Reading substitutions in a minibinder against a Brumimicrobium DUF2141 protein

The surface that this binder covers, on a DUF2141 domain-containing protein from Brumimicrobium, is made mostly of loops. They present aromatic and aliphatic side chains, several prolines, and glycines that leave the backbone accessible. The binder is a 94-residue minibinder. All structures and binding effects described here are computed, and none has been measured.

Target sequence: MFGQEKSATLIIEVVGMRNNTGKIIGSVFNSKSGFPGTPNLAKYLVEQEITNNSSRIKIENVPFGNYGVSLVHDENSNQRLDTNFIGIPKEGIGMSNNAEGSFGPPSFEEASFEFSKKAQTIQIRIKYY

Starting binder: EDFFFNPTKEEEEKAKKLKEELKEEGLITDKPLFFFDKNGNIIVVYNLDADDEEMEKYIKEFEKQKEKYKKLMEKYGVKYVVLMRNGKPVGLIQ

Structure prediction before any mutation:
Amino acid sequence: MFGQEKSATLIIEVVGMRNNTGKIIGSVFNSKSGFPGTPNLAKYLVEQEITNNSSRIKIENVPFGNYGVSLVHDENSNQRLDTNFIGIPKEGIGMSNNAEGSFGPPSFEEASFEFSKKAQTIQIRIKYY
Amino acid sequence: EDFFFNPTKEEEEKAKKLKEELKEEGLITDKPLFFFDKNGNIIVVYNLDADDEEMEKYIKEFEKQKEKYKKLMEKYGVKYVVLMRNGKPVGLIQ
């Protein structure tokens, strides 16, 4: 058990998918650099199946600290966020703290949460535009 | 054609002024979402949760106010103003 010292398992419960098709993909950031849409700058990349309109992501050995999570319901399994012809997202998106930005994507500060205890669970709701 | 970029502070301030003018003109609601391309061009989105009857009223009013929207779009560099319902565009001004 790592939780007494400096790390633990982060659990992300994902809800609100409109169907079970495809997968949840996402990125976990430990700083604002690249949040939310630059996976190359994320600390963890995640991919998880959807069952009964929910998905549960477990990441082991996560150091305690502040993190922001950006998820996409990748319905066609192409491992990217699809946009419609006018350029806005057509797939479901979820952010930690269920953050929403009125002016572009939410900031890391709006989405960030403190990960500080063993087997900490956060819930992220997927929303569609 | 991707509008999912974080704005600069200057671009965000411009969008805030646009939001205030949209509110002053009484255009639809005071809860638009703003999306930005990498050059700071804006899409304004009204994501509406309305039944069919309410939605028809929103669409009719949206079309009636087209010239007011176009004035603001030219002033602020807006590419689209779009009404969205259940993930689908149901009204569009460009």

In the starting model, the binder's first strand runs along target residues S102 to G104, and its first helix helps to surround target F103. Its other strands cover target F85, I86 and I88, while its N-terminal loop reaches target L81, P89, I93 and P105. Each trial makes substitutions in the parent, the best binder so far, and is compared with it.

Trial 1 makes F34N+M84Y, and the estimated affinity is far lower than the parent's. Binder F34, in the first strand, packs against target F103 and forms backbone hydrogen bonds with target S102 and G104. Binder M84, in the third strand, touches target I88. The variant has no reliable pose. Asparagine may support the strand pairing poorly, or tyrosine may be too bulky, but the trial cannot separate the two.

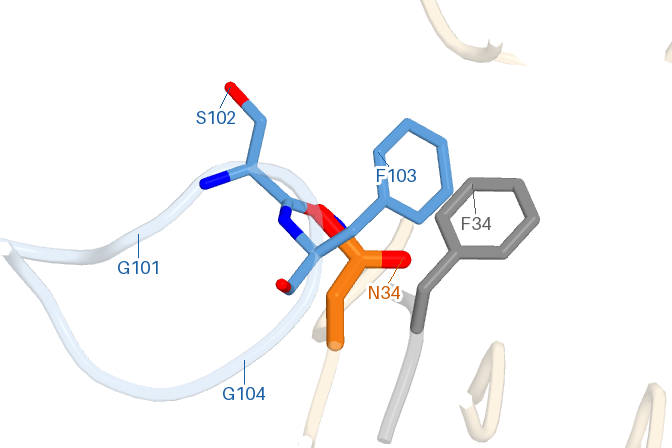
F34N near target S102, F103 and G104, with the old side chain in gray, the new one in orange and target residues in blue. In every panel, a dashed line is a polar contact in that particular model; some don't hold up in repeat predictions, and the text doesn't count them.

After F4M+A15F in trial 2, predicted affinity is much lower. In the parent, F4 lies among target L81, P89, I93 and P105, and A15 of the first helix meets target F103. No trustworthy complex emerges. Methionine gives up a flat ring suited to this nonpolar patch, while phenylalanine may crowd a spot that a methyl group fills.

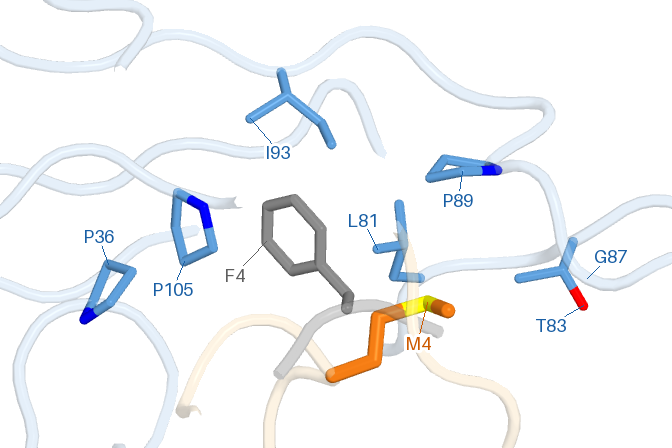
F4M near target L81, P89, I93 and P105.

In trial 3, modelled affinity after F4T+F5M+A15G stands below the parent's, again with an uncertain pose. Binder F5 only grazes target G104 and P105, so the other changes look more suspect. Threonine offers much less nonpolar surface than F4, and glycine removes the methyl facing target F103 while making the helix more flexible.

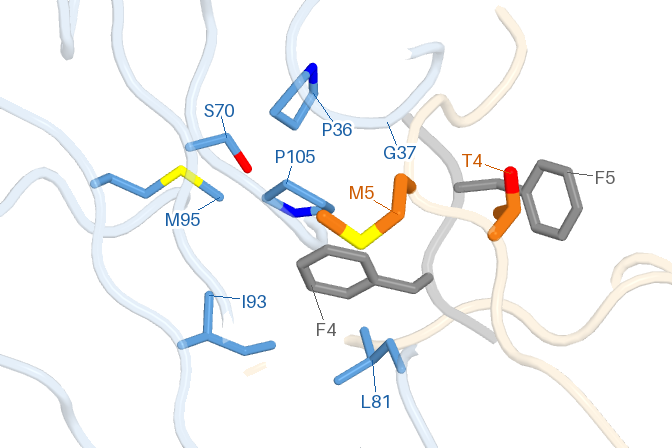
F4T+F5M near target P36, L81, I93 and P105.

Trial 4, F3H+P89I, is predicted to bind about as tightly as the parent. Binder F3 touches target G87 and hydrogen-bonds with its backbone, whereas histidine lies against target L81 and T83. At binder position 89, in the fourth strand, isoleucine keeps the contact with target F85 and adds I86. The gains and losses may cancel, and the parent is retained.

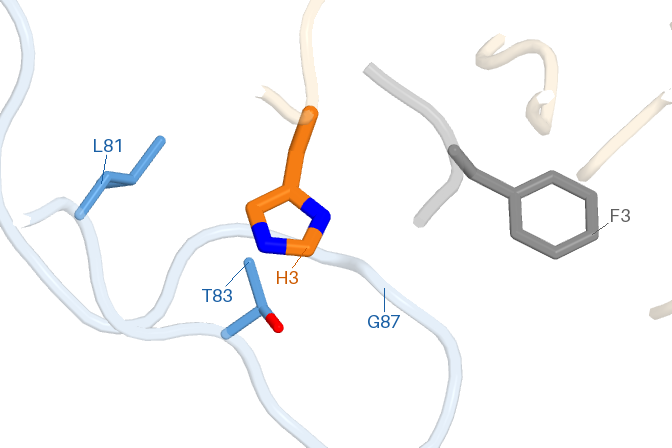
F3H near target L81, T83 and G87, with the old binder laid onto the new pose.

Versus the parent, F5N+N6K+N86M in trial 5 is predicted to be the stronger binder. Binder K6 still rests on target P105, and now also hydrogen-bonds to the backbone of target F35, plausibly thanks to lysine's longer reach. The loop residues N5 and M86 make only glancing contact. Elsewhere, binder N47 gains a hydrogen bond to the backbone of target Y128 and binder P89 meets target I86, while binder F3 leaves target G87. No single substitution can take the credit, and all three enter the new parent.

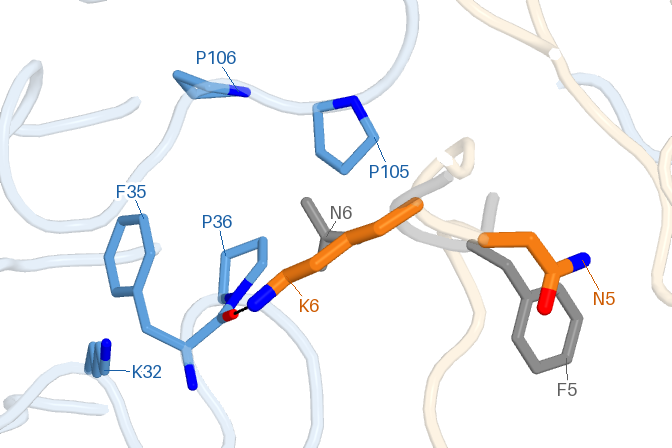
N6K and F5N near target F35, P36 and P105.

In trial 6, F36K+R85I underperforms the parent by a wide predicted margin and yields no dependable pose. Binder F36, in the first strand, covers target F103 and G104, where a lysine's charge may be hard to accommodate. Binder R85 only brushes target Y129, although replacing it could also disturb the third strand.

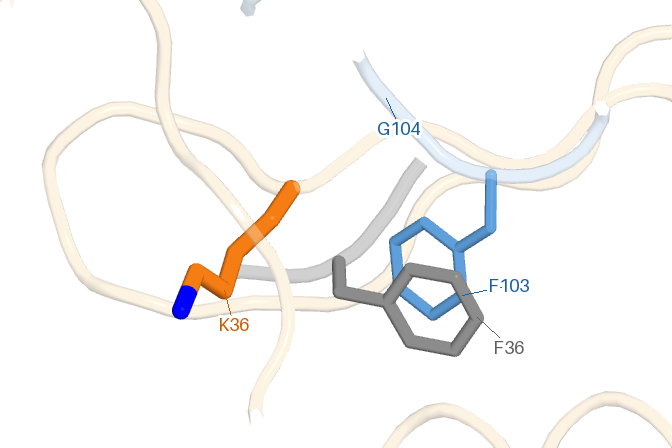
F36K near target F103 and G104.

Trial 7 makes K6E+L92K, with an estimated affinity far below the parent's. Glutamate cannot donate the hydrogen bond that K6 gives to the backbone of target F35. In the fourth strand, lysine puts a charge where L92 packs against the ring of target F85. Either could matter, but the pose is too uncertain to tell.

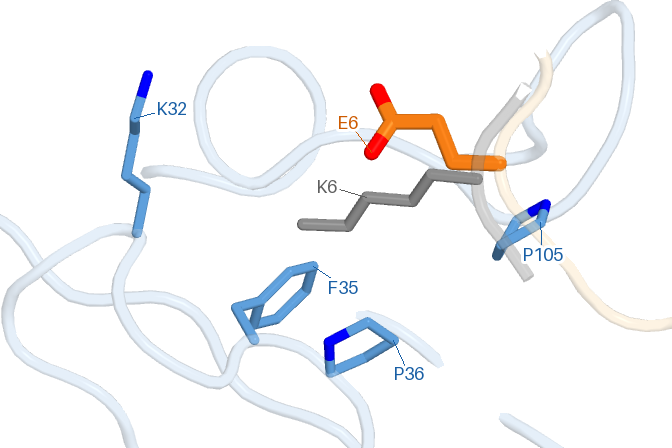
K6E near target K32, F35, P36 and P105.

After E24K+L33N in trial 8, predicted affinity is about the same, and neither change is kept. Binder position 24, in the first helix, has no lasting target contact with either charge. At position 33, asparagine lies against target Y129 as leucine does, which suggests that this contact tolerates a polar side chain.

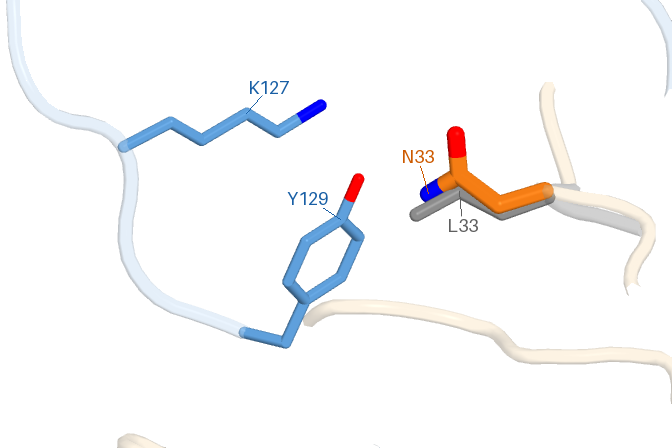
L33N near target K127 and Y129.

In trial 9, computed affinity after K6M+F35A+P89L stands far below the parent's, and the binder cannot be placed with confidence. Methionine lacks the hydrogen-bonding group of K6. Alanine removes the ring with which binder F35 spans target I88 and Y129, probably leaving a gap. Leucine replaces a proline that touches target I86. The separate effects are unresolved.

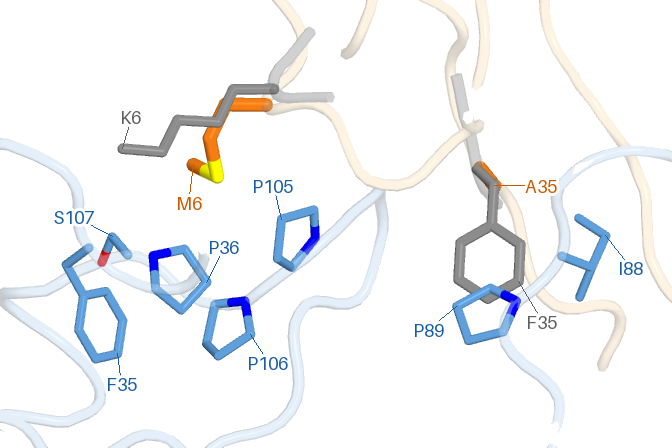
K6M+F35A near target F35, I88, P89 and P105.

Trial 10, F3Y+I59L, is likely on a par with the parent in predicted binding and is set aside. The ring at binder position 3 moves from target L81 to target P89, and binder F4 picks up target M95. Position 59, in the second helix, has no stable target contact. The N-terminal loop seems able to trade one nonpolar neighbor for another.

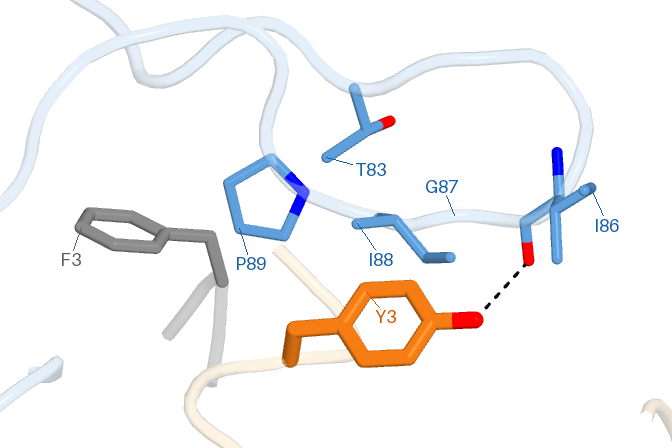
F3Y near target G87, I88 and P89, with the old binder laid onto the new pose.

Versus the parent, D2I+N47K in trial 11 is expected to bind more strongly. Binder D2 has no steady partner, whereas isoleucine settles against target G87. In the second strand, K47 exchanges the hydrogen bond to target Y128 for a salt bridge with target E100, still touching target Y129. Binder L33 also reaches target E100, and binder R85 pairs its backbone with target Y129, while binder K19 and P89 lose their packing on target F103 and I86, respectively. Added nonpolar cover and charge pairing could both help. The pair is carried forward.

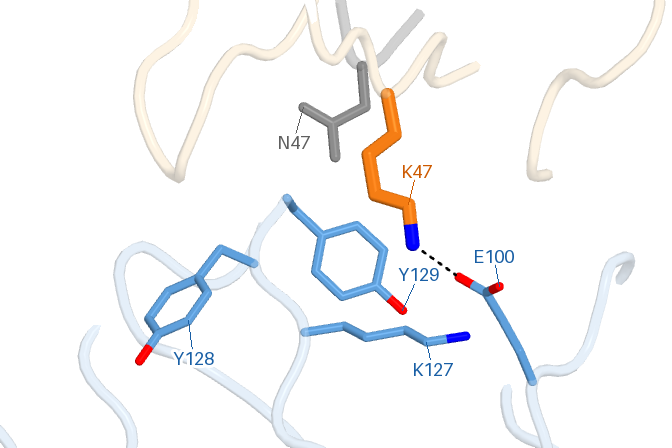
N47K near target E100, Y128 and Y129.

In trial 12, E11L+Y58R matches the parent in predicted affinity and is not adopted. These positions, in the binder's first and second helices, have no persistent target contact before or after, which may be why such large chemical changes count for little.

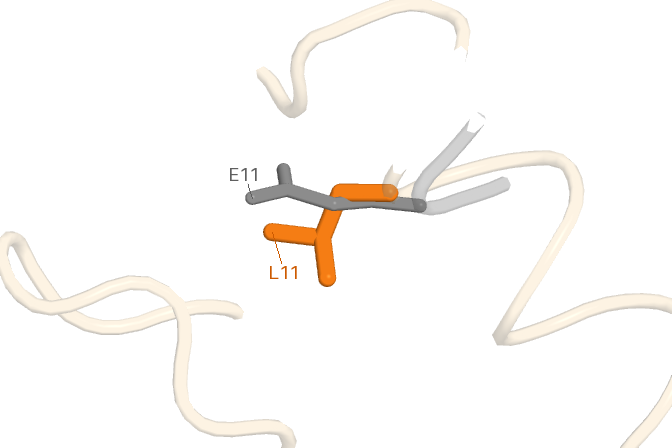
E11L, with no target residue close enough to be drawn.

Trial 13 makes F3W+K16Q, and the estimated affinity is lower than the parent's. Binder F3 now sits among target P89, I93 and Y129. Tryptophan keeps I93 and reaches M95 but loses the other two, so the larger ring may fit less well. Binder Q16 touches target F103 as lysine does. Elsewhere, binder L33 leaves target E100 and binder F35 gains target P89.

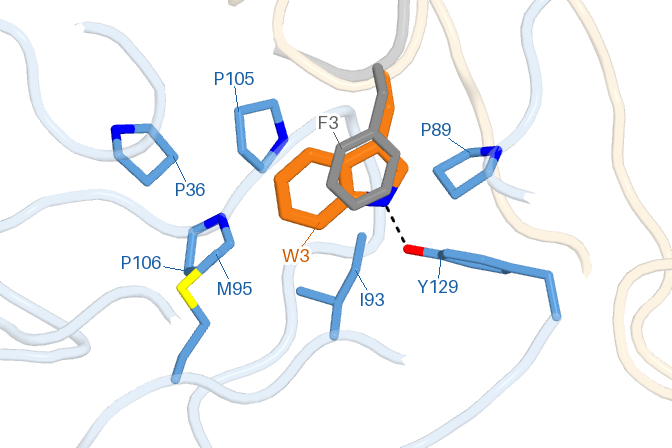
F3W near target P89, I93, M95 and Y129.

After F3L+F36H+Y80W in trial 14, predicted affinity is far lower. Binder L3 retains target P89 and Y129 but loses I93. Binder H36 only skims target F103, where phenylalanine covers both F103 and G104. In the third strand, W80 keeps the contact with target I86. Binder K19 and P89 regain their earlier contacts, but the backbone bond from binder R85 to target Y129 disappears. Looser packing at positions 3 and 36 is a possible cause.

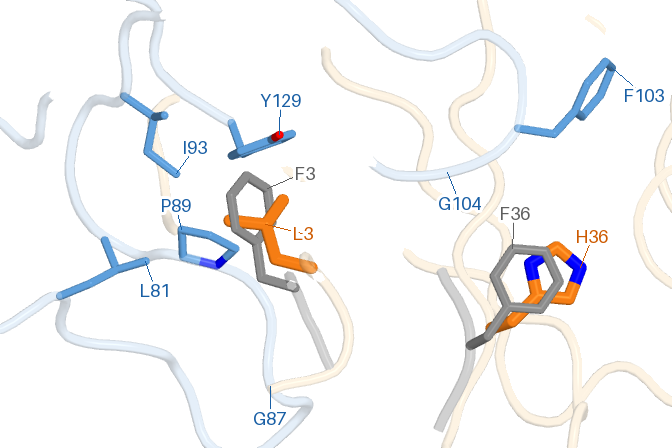
F3L+F36H near target P89, I93, F103 and Y129.

In trial 15, modelled affinity after L33I+F36T+P89L stands above the parent's. Binder I33 keeps target Y129 but drops E100, T36 keeps target F103 but drops G104, and L89, like proline, merely grazes target N84 to I86. Binder I2, F3 and E11 gain target I86, M95 and F103, respectively. Meanwhile binder E12 and K16 leave target F103, and K6 loses its hydrogen bond. The contacts do not clearly explain the gain. Isoleucine and threonine, both branched at the beta carbon, favor strands and may steady the one that pairs with the target. All three substitutions pass into the new parent, so P89L, also present in trial 9, is acceptable in this context.

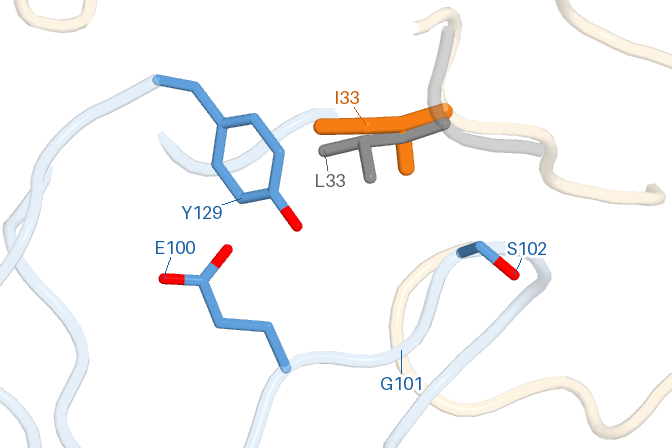
L33I near target E100, G101, S102 and Y129.

Trial 16, E10D+E74K, is predicted to bind about as well as the parent, which stays. Neither helical position holds a target contact, so shortening one acid and reversing the charge of the other apparently go unfelt at the interface.

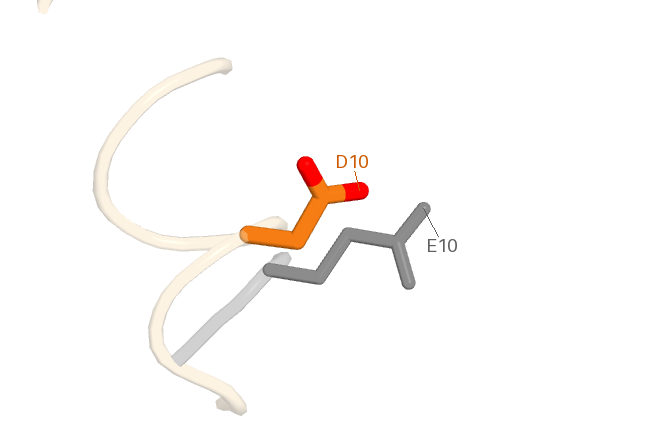
E10D, with no target residue close enough to be drawn.

Versus the present parent, E11L+Y58R in trial 17 is predicted to be an equally good binder and is again left out. Unlike in trial 12, binder position 11 now touches target F103, and leucine preserves that contact. The nonpolar stem of glutamate may already do the same job. Position 58 still has no steady partner.

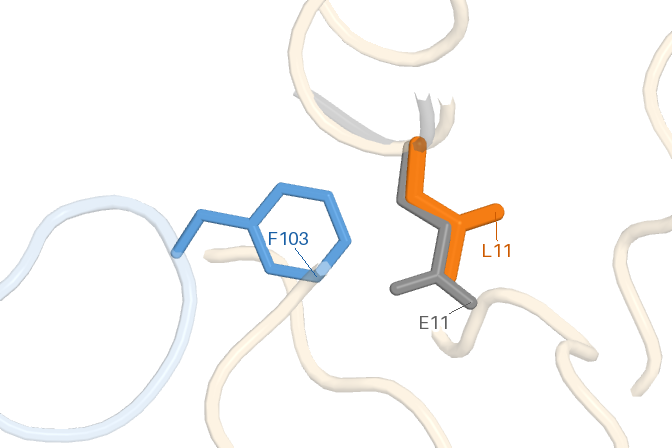
E11L near target F103.

In trial 18, F4I+A15R+V82T falls far short of the parent in predicted affinity. Binder F4 covers target P36, G37 and L81, of which isoleucine keeps only P36. In the third strand, T82 keeps target I88 but loses I86. Binder R15 adds a hydrogen bond to the backbone of target F103, and binder K16 and F35 gain target F103 and P89. However, binder F34 loses its backbone bond with target S102, binder F35 leaves target G104, and binder E11 leaves target F103. The long arginine may displace this target loop, and a new hydrogen bond does not offset the combined losses.

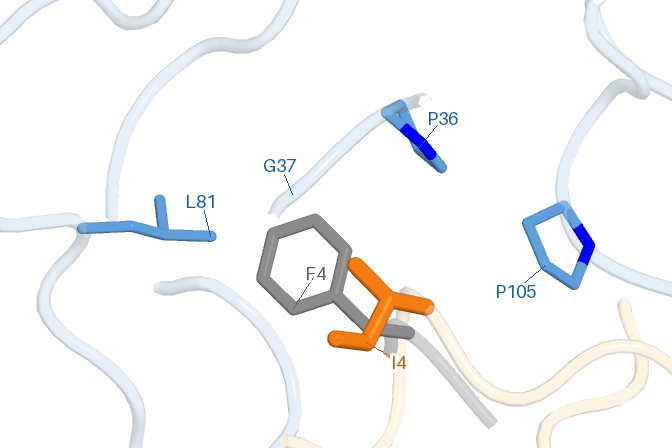
F4I near target P36, G37, L81 and P105.

Trial 19 makes E11L+I59V, with an estimated affinity close to the parent's. Leucine again touches target F103 without evident benefit, and binder position 59 still makes no lasting target contact. The parent is unchanged.

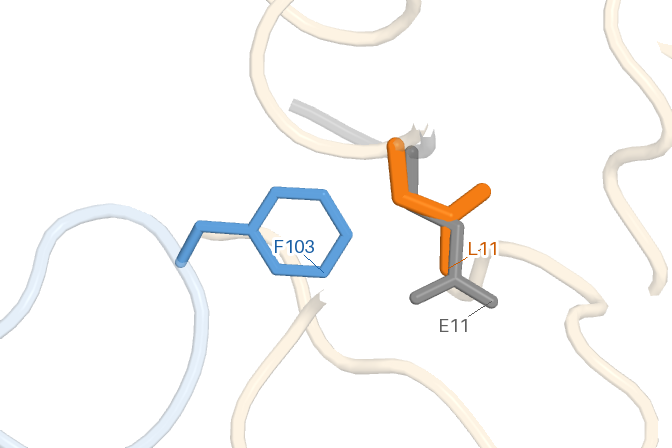
E11L beside target F103.

The best design overall is the one from trial 15, carrying D2I+F5N+N6K+L33I+F36T+N47K+N86M+P89L. It is predicted to bind far better than the starting binder, with a confidently modelled interface.

Final binder: EIFFNKPTKEEEEKAKKLKEELKEEGLITDKPIFFTDKNGNIIVVYKLDADDEEMEKYIKEFEKQKEKYKKLMEKYGVKYVVLMRMGKLVGLIQ

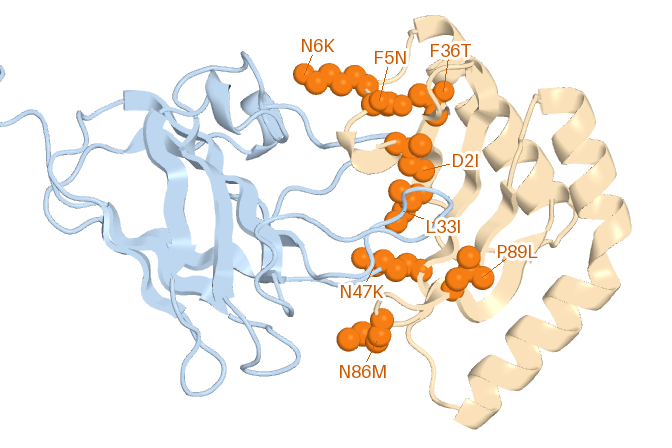
The whole final complex, with the target in pale blue, the binder in pale orange and side chains that differ from the start as orange spheres.

The predictions favor a binder that pairs its backbone with the target and surrounds those bonds with nonpolar packing. Binder F34 bonds to target S102 and G104, and joins binder P7, E11, A15 and T36 around target F103. Binder residues 85 to 87 make backbone bonds with target Y129, which is also touched by binder F3, I33, F35, K47 and M84, while binder M86 reaches target R18 and Y128. The target's F85, I86 and I88 are covered by the largely hydrophobic binder residues I2, I43, V45, Y80, V82 and M84.

In the binder, the models favor keeping phenylalanine at 4, 34 and 35 and alanine at 15, although 4 and 15 always change together and their roles remain entangled. Position 3 appears to suit a medium-sized ring. Position 36 needs no ring, since threonine serves, but lysine and histidine there both occur in much weaker predicted binders. Lysines at 6 and 47 arrive with predicted gains, yet the hydrogen bond of one and the salt bridge of the other are absent from the final model, so neither bond appears essential.

The predictions argue against shrinking the central aromatic side chains, crowding target F103, or putting charge against target F85, with the caution that every trial combines substitutions. The changes tried at binder helix positions 10, 11, 24, 58, 59 and 74 offer little predicted gain or loss.